# Side-chain replacements in a nanobody against a bacterial sulfurtransferase

The target is a bacterial sulfurtransferase, or possibly one domain of it.

Target sequence: MKAWDAAGFPLERIGQMSVHELNARKASLQIIDVRSPGEWKKGHVPGAQHIFVPELAKRMAELDRNKPTAVYCGSGYRASIATSILKPQGFTDLWNVPGSWEAWKKAKLPVEGVDSK

Starting nanobody: QVQLQESGGGSVQAGGSLRLSCVASGSDYIIYAMDWYRQAPGKQRELVAGILRSGGIGYGDFVKGRFTISRDNAKNTVYLQMDSLKPEDTAVYYCAALAVDPSGIYDFYWGHGTQVTVSS

Predicted complex (target, then binder):
Amino acid sequence: MKAWDAAGFPLERIGQMSVHELNARKASLQIIDVRSPGEWKKGHVPGAQHIFVPELAKRMAELDRNKPTAVYCGSGYRASIATSILKPQGFTDLWNVPGSWEAWKKAKLPVEGVDSK
Amino acid sequence: QVQLQESGGGSVQAGGSLRLSCVASGSDYIIYAMDWYRQAPGKQRELVAGILRSGGIGYGDFVKGRFTISRDNAKNTVYLQMDSLKPEDTAVYYCAALAVDPSGIYDFYWGHGTQVTVSS
Repeated sequence: MKAWDAAGFPLERIGQMSVHELNARKASLQIIDVRSPGEWKKGHVPGAQHIFVPELAKRMAELDRNKPTAVYCGSGYRASIATSILKPQGFTDLWNVPGSWEAWKKAKLPVEGVDSK
Repeated sequence: QVQLQESGGGSVQAGGSLRLSCVASGSDYIIYAMDWYRQAPGKQRELVAGILRSGGIGYGDFVKGRFTISRDNAKNTVYLQMDSLKPEDTAVYYCAALAVDPSGIYDFYWGHGTQVTVSS
């Protein structure tokens, strides 16, 4: 939509962090899972905090905007929405995770929060 | 405020097609993304498809290949073409928009939903 582009926001640079980098650094990162509650309950990245993306603007106060932050979803679309919400709000060290949860699962990395027990 | 109105829902036999529309209206907001979510009874809302202001498109895992999102910028309208419908696609389909006010605050806006029913 041309009117959107004309009035648009600065497209600031977002870091890119592989699932392997995320796994190596997860203890030191603020990690946000923006998937649905049902997806979250089926397993998530260890140490992640769950904020469903439509709620993120209202729940952003739960986050530390000065902490290095990685955002992921299922395949990447919702994470791009999340970074658009967070970046203008002073999250200065913000990372996308290419491939998101699908890449994490494909790489067979550790999973937390499965409610099968 | 941004207001969203869905249309095009209804009943169709399995294998059939429907085309959903969502018209956005309101003033003083810029729409950054328009999405379709769906919710079946007793289930959580899930992303079906979305389109960003930039033109980036995303689909939920289960709908890739069967559904196509598109938009008409002149009409502030997004469309969801749903082909090869299955009974499990039965749900209320919600239009959602990520919109931003002049101060740079993003928020999500929701339509009232349109029922899609697919019978076997």

The site is largely helical. It includes the target's Trp4, Asp5 and Phe9, a patch around Phe52 and Pro54, and a stretch running from Tyr77 through Ile81, Ser84 and Ile85 to the loop residues Pro88 and Gln89. Numbering is sequential along each chain and follows no antibody scheme. Every structure and effect described here comes from computational prediction, not measurement.

Each mutant is made from the best design so far, called the current lead.

## I57T and F108Y

The mutant carrying I57T in CDR2 and F108Y in CDR3 ranks better than the starting nanobody and becomes the current lead. Binder residue 57 only grazes target Tyr77 in either form, while Tyr108 rests on target Pro54 and Ile81 just as the phenylalanine does. Both replacements add a hydroxyl group, but the unchanged contacts do not explain the gain.

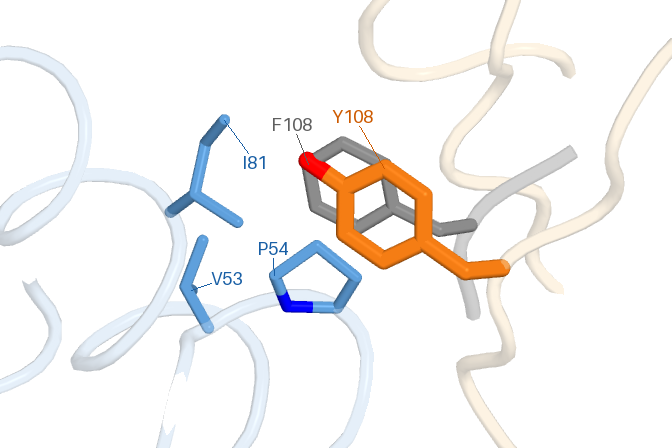
F108Y is shown beside target Val53, Pro54 and Ile81, with the old side chain gray, the new one orange and target residues blue. These views use one predicted model apiece and draw its polar contacts as dashes; some don't hold up in repeat predictions, and the text doesn't count them.

## Y32W and D107E

Y32W in CDR1 and D107E in CDR3 give a predicted gain, and both are carried forward. Binder Tyr32 lies against target Phe9, whereas the larger Trp32 only brushes target Ser84. Binder Asp107 has a marginal contact with target Ala57, and Glu107 has no lasting partner. The nanobody also shifts on the target, so the benefit may lie in overall fit, and neither replacement can be credited alone.

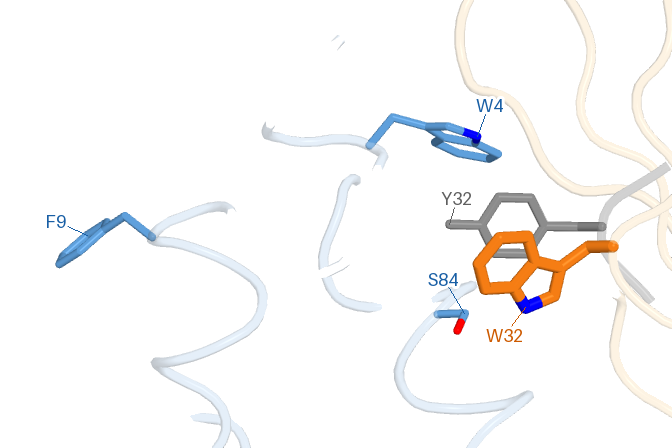
Y32W is shown with target Trp4, Phe9 and Ser84.

## I51R and G58D

With I51R and G58D, both in CDR2, the modelled interaction gets weaker, and the current lead stays. Binder residue 51 keeps its backbone hydrogen bond to target Tyr77 despite the new side chain. Binder Gly58 scarcely reaches that tyrosine, while Asp58 packs against it and hydrogen-bonds to target Ser75.

Added contacts need not mean a better design. Confining a charged group at an interface costs it water, and binder Asp61 now sits near the like-charged target Glu39. Either could contribute to the loss, as could the new arginine.

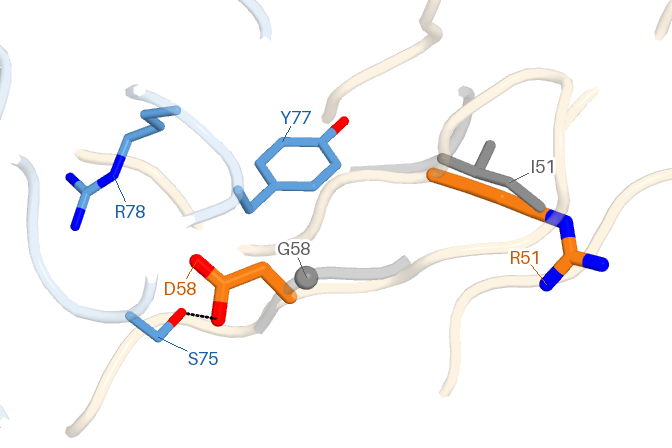
G58D and I51R are shown with target Ser75, Tyr77 and Arg78.

## Y106F and Y108G

The CDR3 pair Y106F and Y108G brings a large predicted loss and is discarded. Binder Tyr106 contacts target Ile85 and Pro88, but Phe106 retains only Ile85. At binder position 108, glycine gives up target Ile81 and hardly meets Pro54. Removing a whole ring from this nonpolar surface seems the likelier cause, although the two effects are not separated.

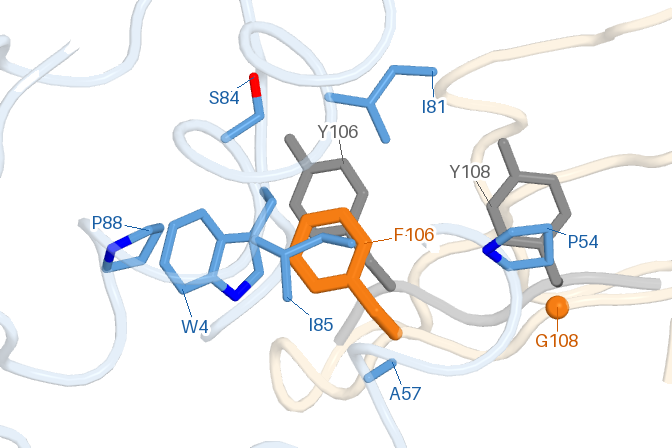
Y106F and Y108G are shown amid target residues including Pro54, Ile81, Ile85 and Pro88.

## P102S

P102S in CDR3 leaves predicted affinity essentially unchanged and is not adopted. Neither proline nor serine holds a steady contact with the target here. The pose moves, but in this background the rigidity of proline appears dispensable.

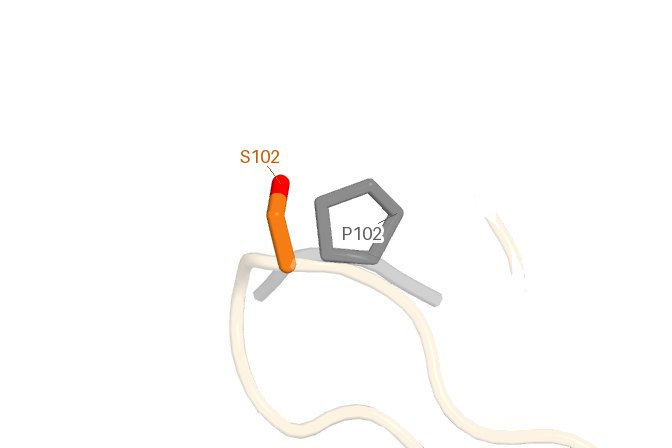
P102S is shown with no target residue near enough to be drawn.

## W32Y and T57K

Combining the reversion W32Y with T57K yields a mutant that ranks about level with the current lead, which is retained. Where binder Trp32 only skims target Ser84, Tyr32 hydrogen-bonds to it and packs against both it and target Ile81. Binder Lys57, like the threonine, stays at the fringe of target Tyr77. Either aromatic residue therefore seems acceptable at position 32.

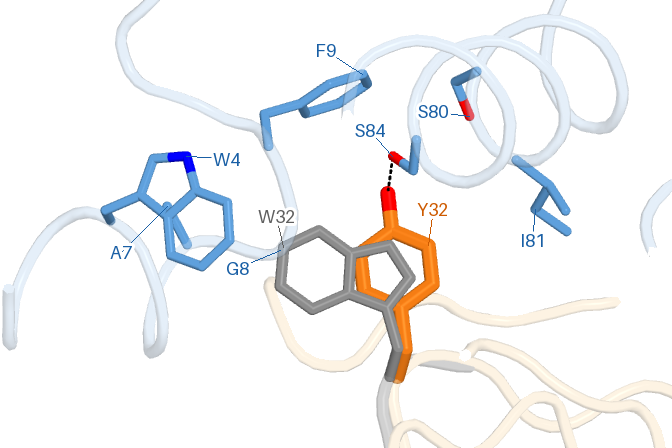
W32Y is shown among target residues including Trp4, Phe9, Ile81 and Ser84.

## G104L

Predicted affinity increases with G104L in CDR3, and this mutant becomes the current lead. Binder Gly104 has no persistent contact in the preceding lead. Leu104 packs against target Phe9 and Pro88 and makes a backbone hydrogen bond to target Gln89. Elsewhere, binder Ile30, Trp32 and Pro102 gain contacts with target Asp5, Phe9 and Trp4, respectively.

Because the replacement is made alone, the gain belongs to it. Leucine probably covers a nonpolar patch that glycine leaves open, and may help CDR1 and CDR3 settle against the target.

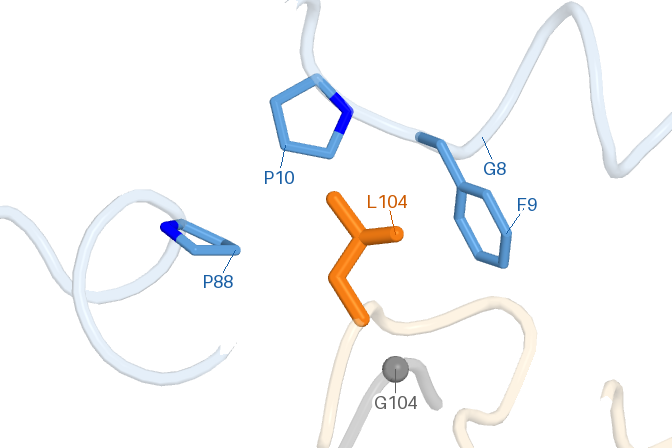
G104L is shown with target Gly8, Phe9, Pro10 and Pro88.

## I31F and W32D

I31F and W32D in CDR1 make the modelled interaction much weaker, so neither is kept. Binder residue 31 has no stable partner before or after. Binder Trp32 by now packs against target Phe9 and Ser84 and hydrogen-bonds to the serine, and Asp32 does none of this. Binder Ile30 also loses target Trp4 and Asp5, and Leu104 loses target Phe9. A short, charged side chain is plausibly a poor substitute for a ring in this hydrophobic cluster.

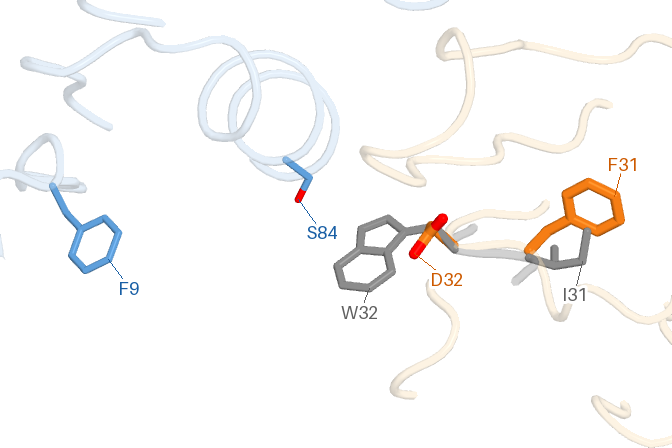
W32D and I31F are shown with target Phe9 and Ser84.

## I30F and Y108V

The mutant with I30F in CDR1 and Y108V in CDR3 ranks far worse and is set aside. Binder Ile30 lies against target Trp4 and Asp5, but the bulkier Phe30 holds neither. Binder Val108 keeps target Pro54 without reaching Ile81 as tyrosine does, and binder Tyr37, Pro102 and Leu104 also lose packing. Two parts of the interface suffer together, so either replacement could be responsible.

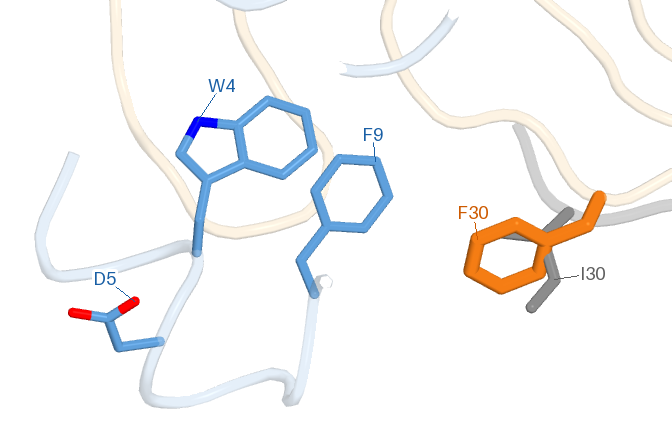
I30F is shown with target Trp4, Asp5 and Phe9.

## G58L and D101E

A large predicted loss follows from G58L in CDR2 with D101E in CDR3, and the current lead stands. Beforehand, binder Gly58 lightly touches target Tyr77, as binder Asp101 does target Trp4. The mutant cannot be placed reliably on the target, so there are no new contacts to interpret. Crowding by leucine is possible but unproven.

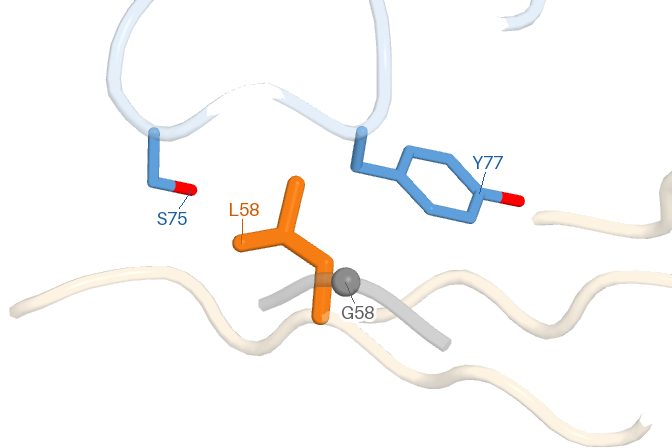
G58L is shown with target Ser75 and Tyr77.

## R53I

R53I in CDR2 makes no appreciable difference to the ranking and is not carried forward. Binder Arg53 forms a salt bridge with target Asp5, while Ile53 finds no regular partner, and binder Ile30 loses its contact with Asp5 too. The bridge apparently contributes little, as is common when water competes for both charges.

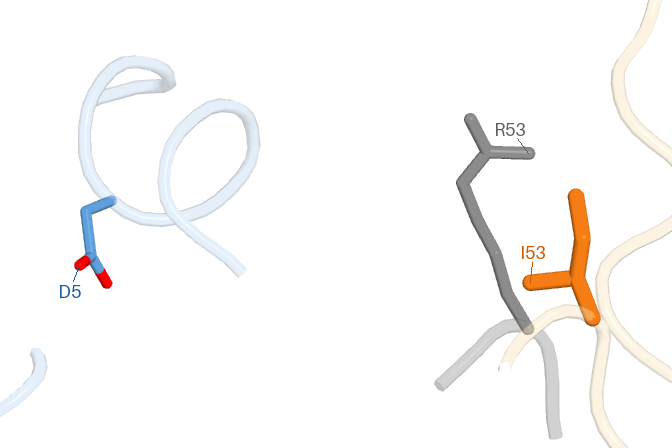
R53I is shown with target Asp5.

## G50N and P102R

With G50N in CDR2 and P102R in CDR3, predicted affinity decreases sharply, and both are dropped. In the current lead, binder Gly50 just meets target Tyr77, and binder Pro102 rests on target Trp4. No dependable pose emerges for the mutant. Asparagine may lack room, arginine may disturb the packing on the tryptophan, or both.

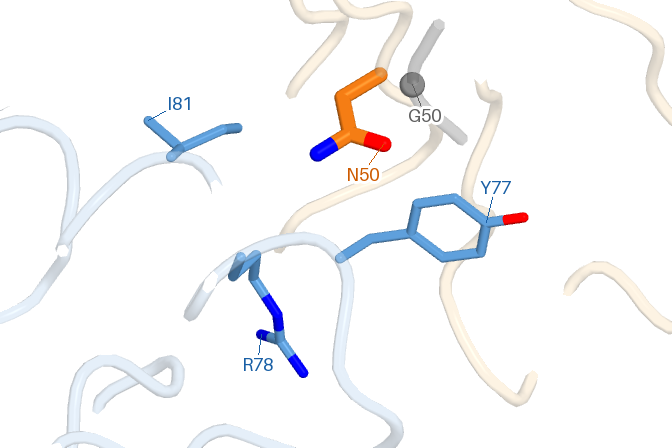
G50N is shown with target Tyr77, Arg78 and Ile81.

## G50L

On its own, G50L ranks far worse and is rejected. The slight contact between binder Gly50 and target Tyr77 gives way to a complex whose arrangement is uncertain. A change at this position is thus enough for a large loss. Since polar asparagine and nonpolar leucine accompany the same result, the likely requirement is glycine's small size or its backbone freedom.

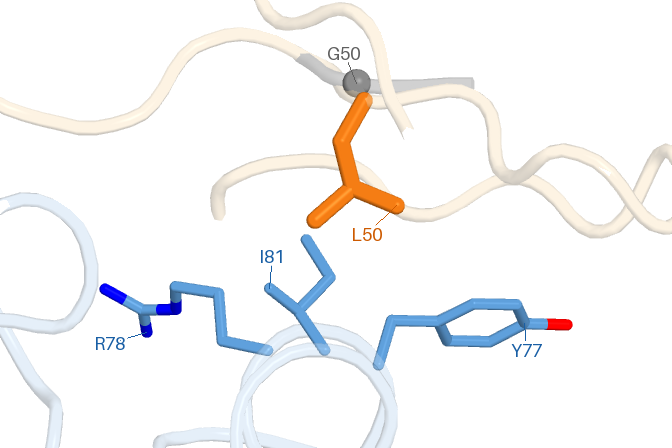
G50L is shown with target Tyr77, Arg78 and Ile81.

## W32V and Y106V

The modelled interaction weakens greatly with W32V in CDR1 and Y106V in CDR3, leaving the current lead in place. Binder Val32 still touches target Phe9, and Val106 still touches target Ile85, but both lose target Ser84. Binder Ile30 and Pro102 also come away from target Trp4. Hydrophobicity alone seems insufficient at one or both positions, perhaps because valine lacks the reach of a ring.

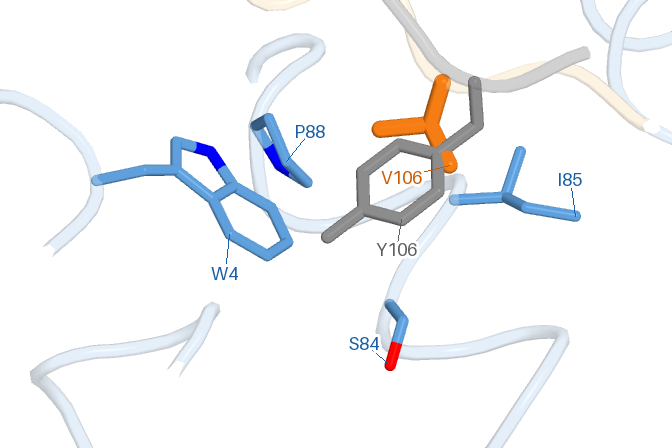
Y106V is shown with target Trp4, Ser84, Ile85 and Pro88.

## I30L and I105F

I30L in CDR1 and I105F in CDR3 produce no clear predicted gain or loss, and the current lead is kept. Binder Leu30 preserves the packing of isoleucine on target Trp4 and Asp5, as suits an aliphatic residue of equal size. Binder residue 105 only grazes target Gln89 in either form, which may be why a ring is tolerated there.

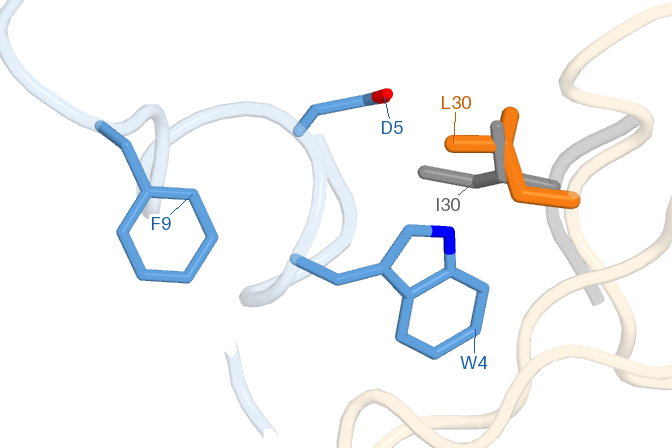
I30L is shown with target Trp4, Asp5 and Phe9.

## G56E and G58D

The CDR2 replacements G56E and G58D lower predicted affinity and are not retained. Binder residue 56 remains in glancing contact with target Tyr77. Binder Asp58 again adds packing on that tyrosine and a hydrogen bond to target Ser75. All mutants that replace Gly58 rank worse, which suggests a preference for glycine, although each carries a second change.

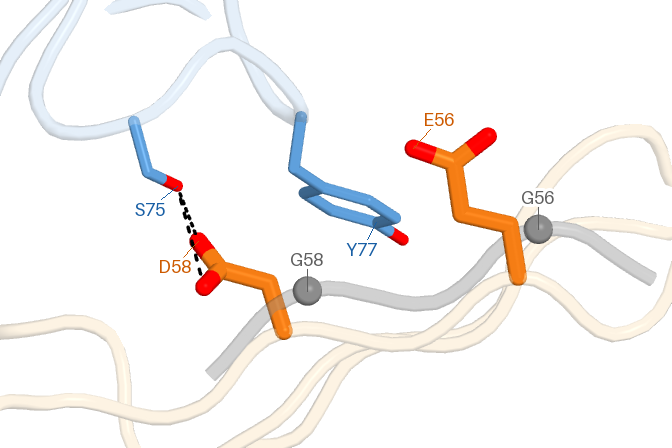
G58D and G56E are shown with target Ser75 and Tyr77.

## Y32W, I57T, G104L, D107E and F108Y together

The best design overall is the lead established by G104L, which also carries Y32W, I57T, D107E and F108Y. It ranks far better than the starting nanobody, and its interface is predicted with confidence.

Final sequence: QVQLQESGGGSVQAGGSLRLSCVASGSDYIIWAMDWYRQAPGKQRELVAGILRSGGTGYGDFVKGRFTISRDNAKNTVYLQMDSLKPEDTAVYYCAALAVDPSLIYEYYWGHGTQVTVSS

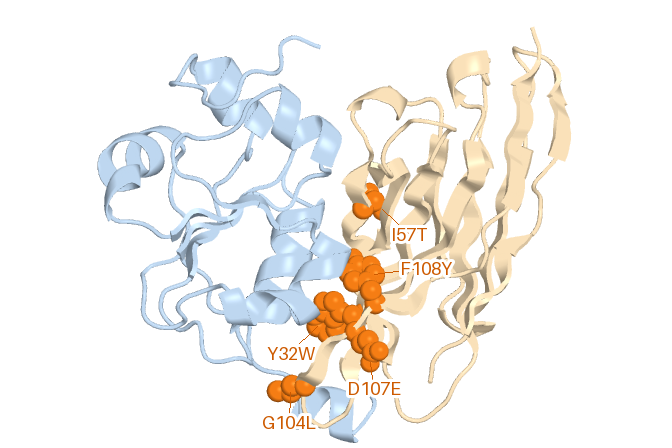
The whole final complex is shown with the target pale blue, the binder pale orange and side chains that differ from the start as orange spheres.

## What the target wants from a binder

The predictions favor broad hydrophobic coverage of the site. The clearest case is binder Leu104 against target Phe9 and Pro88. Paired replacements also point to aromatic binder residues: tryptophan or tyrosine at 32 near target Ser84, tyrosine at 106 on target Ile85, and tyrosine or phenylalanine at 108 across target Pro54 and Ile81. Isoleucine or leucine suits binder position 30 beside target Trp4.

Residues that were never varied supply much of the remaining modelled interface. Binder Asp35 and Leu52 engage target Tyr77, binder Leu98 covers target Ile81 and Ile85, and the framework's Tyr37 and Trp110 meet target Pro54.

The predictions favor keeping glycine at binder position 50 and probably at 58. They disfavor small or charged substitutes for the contacting aromatic rings, and show little dependence on the salt bridge from binder Arg53.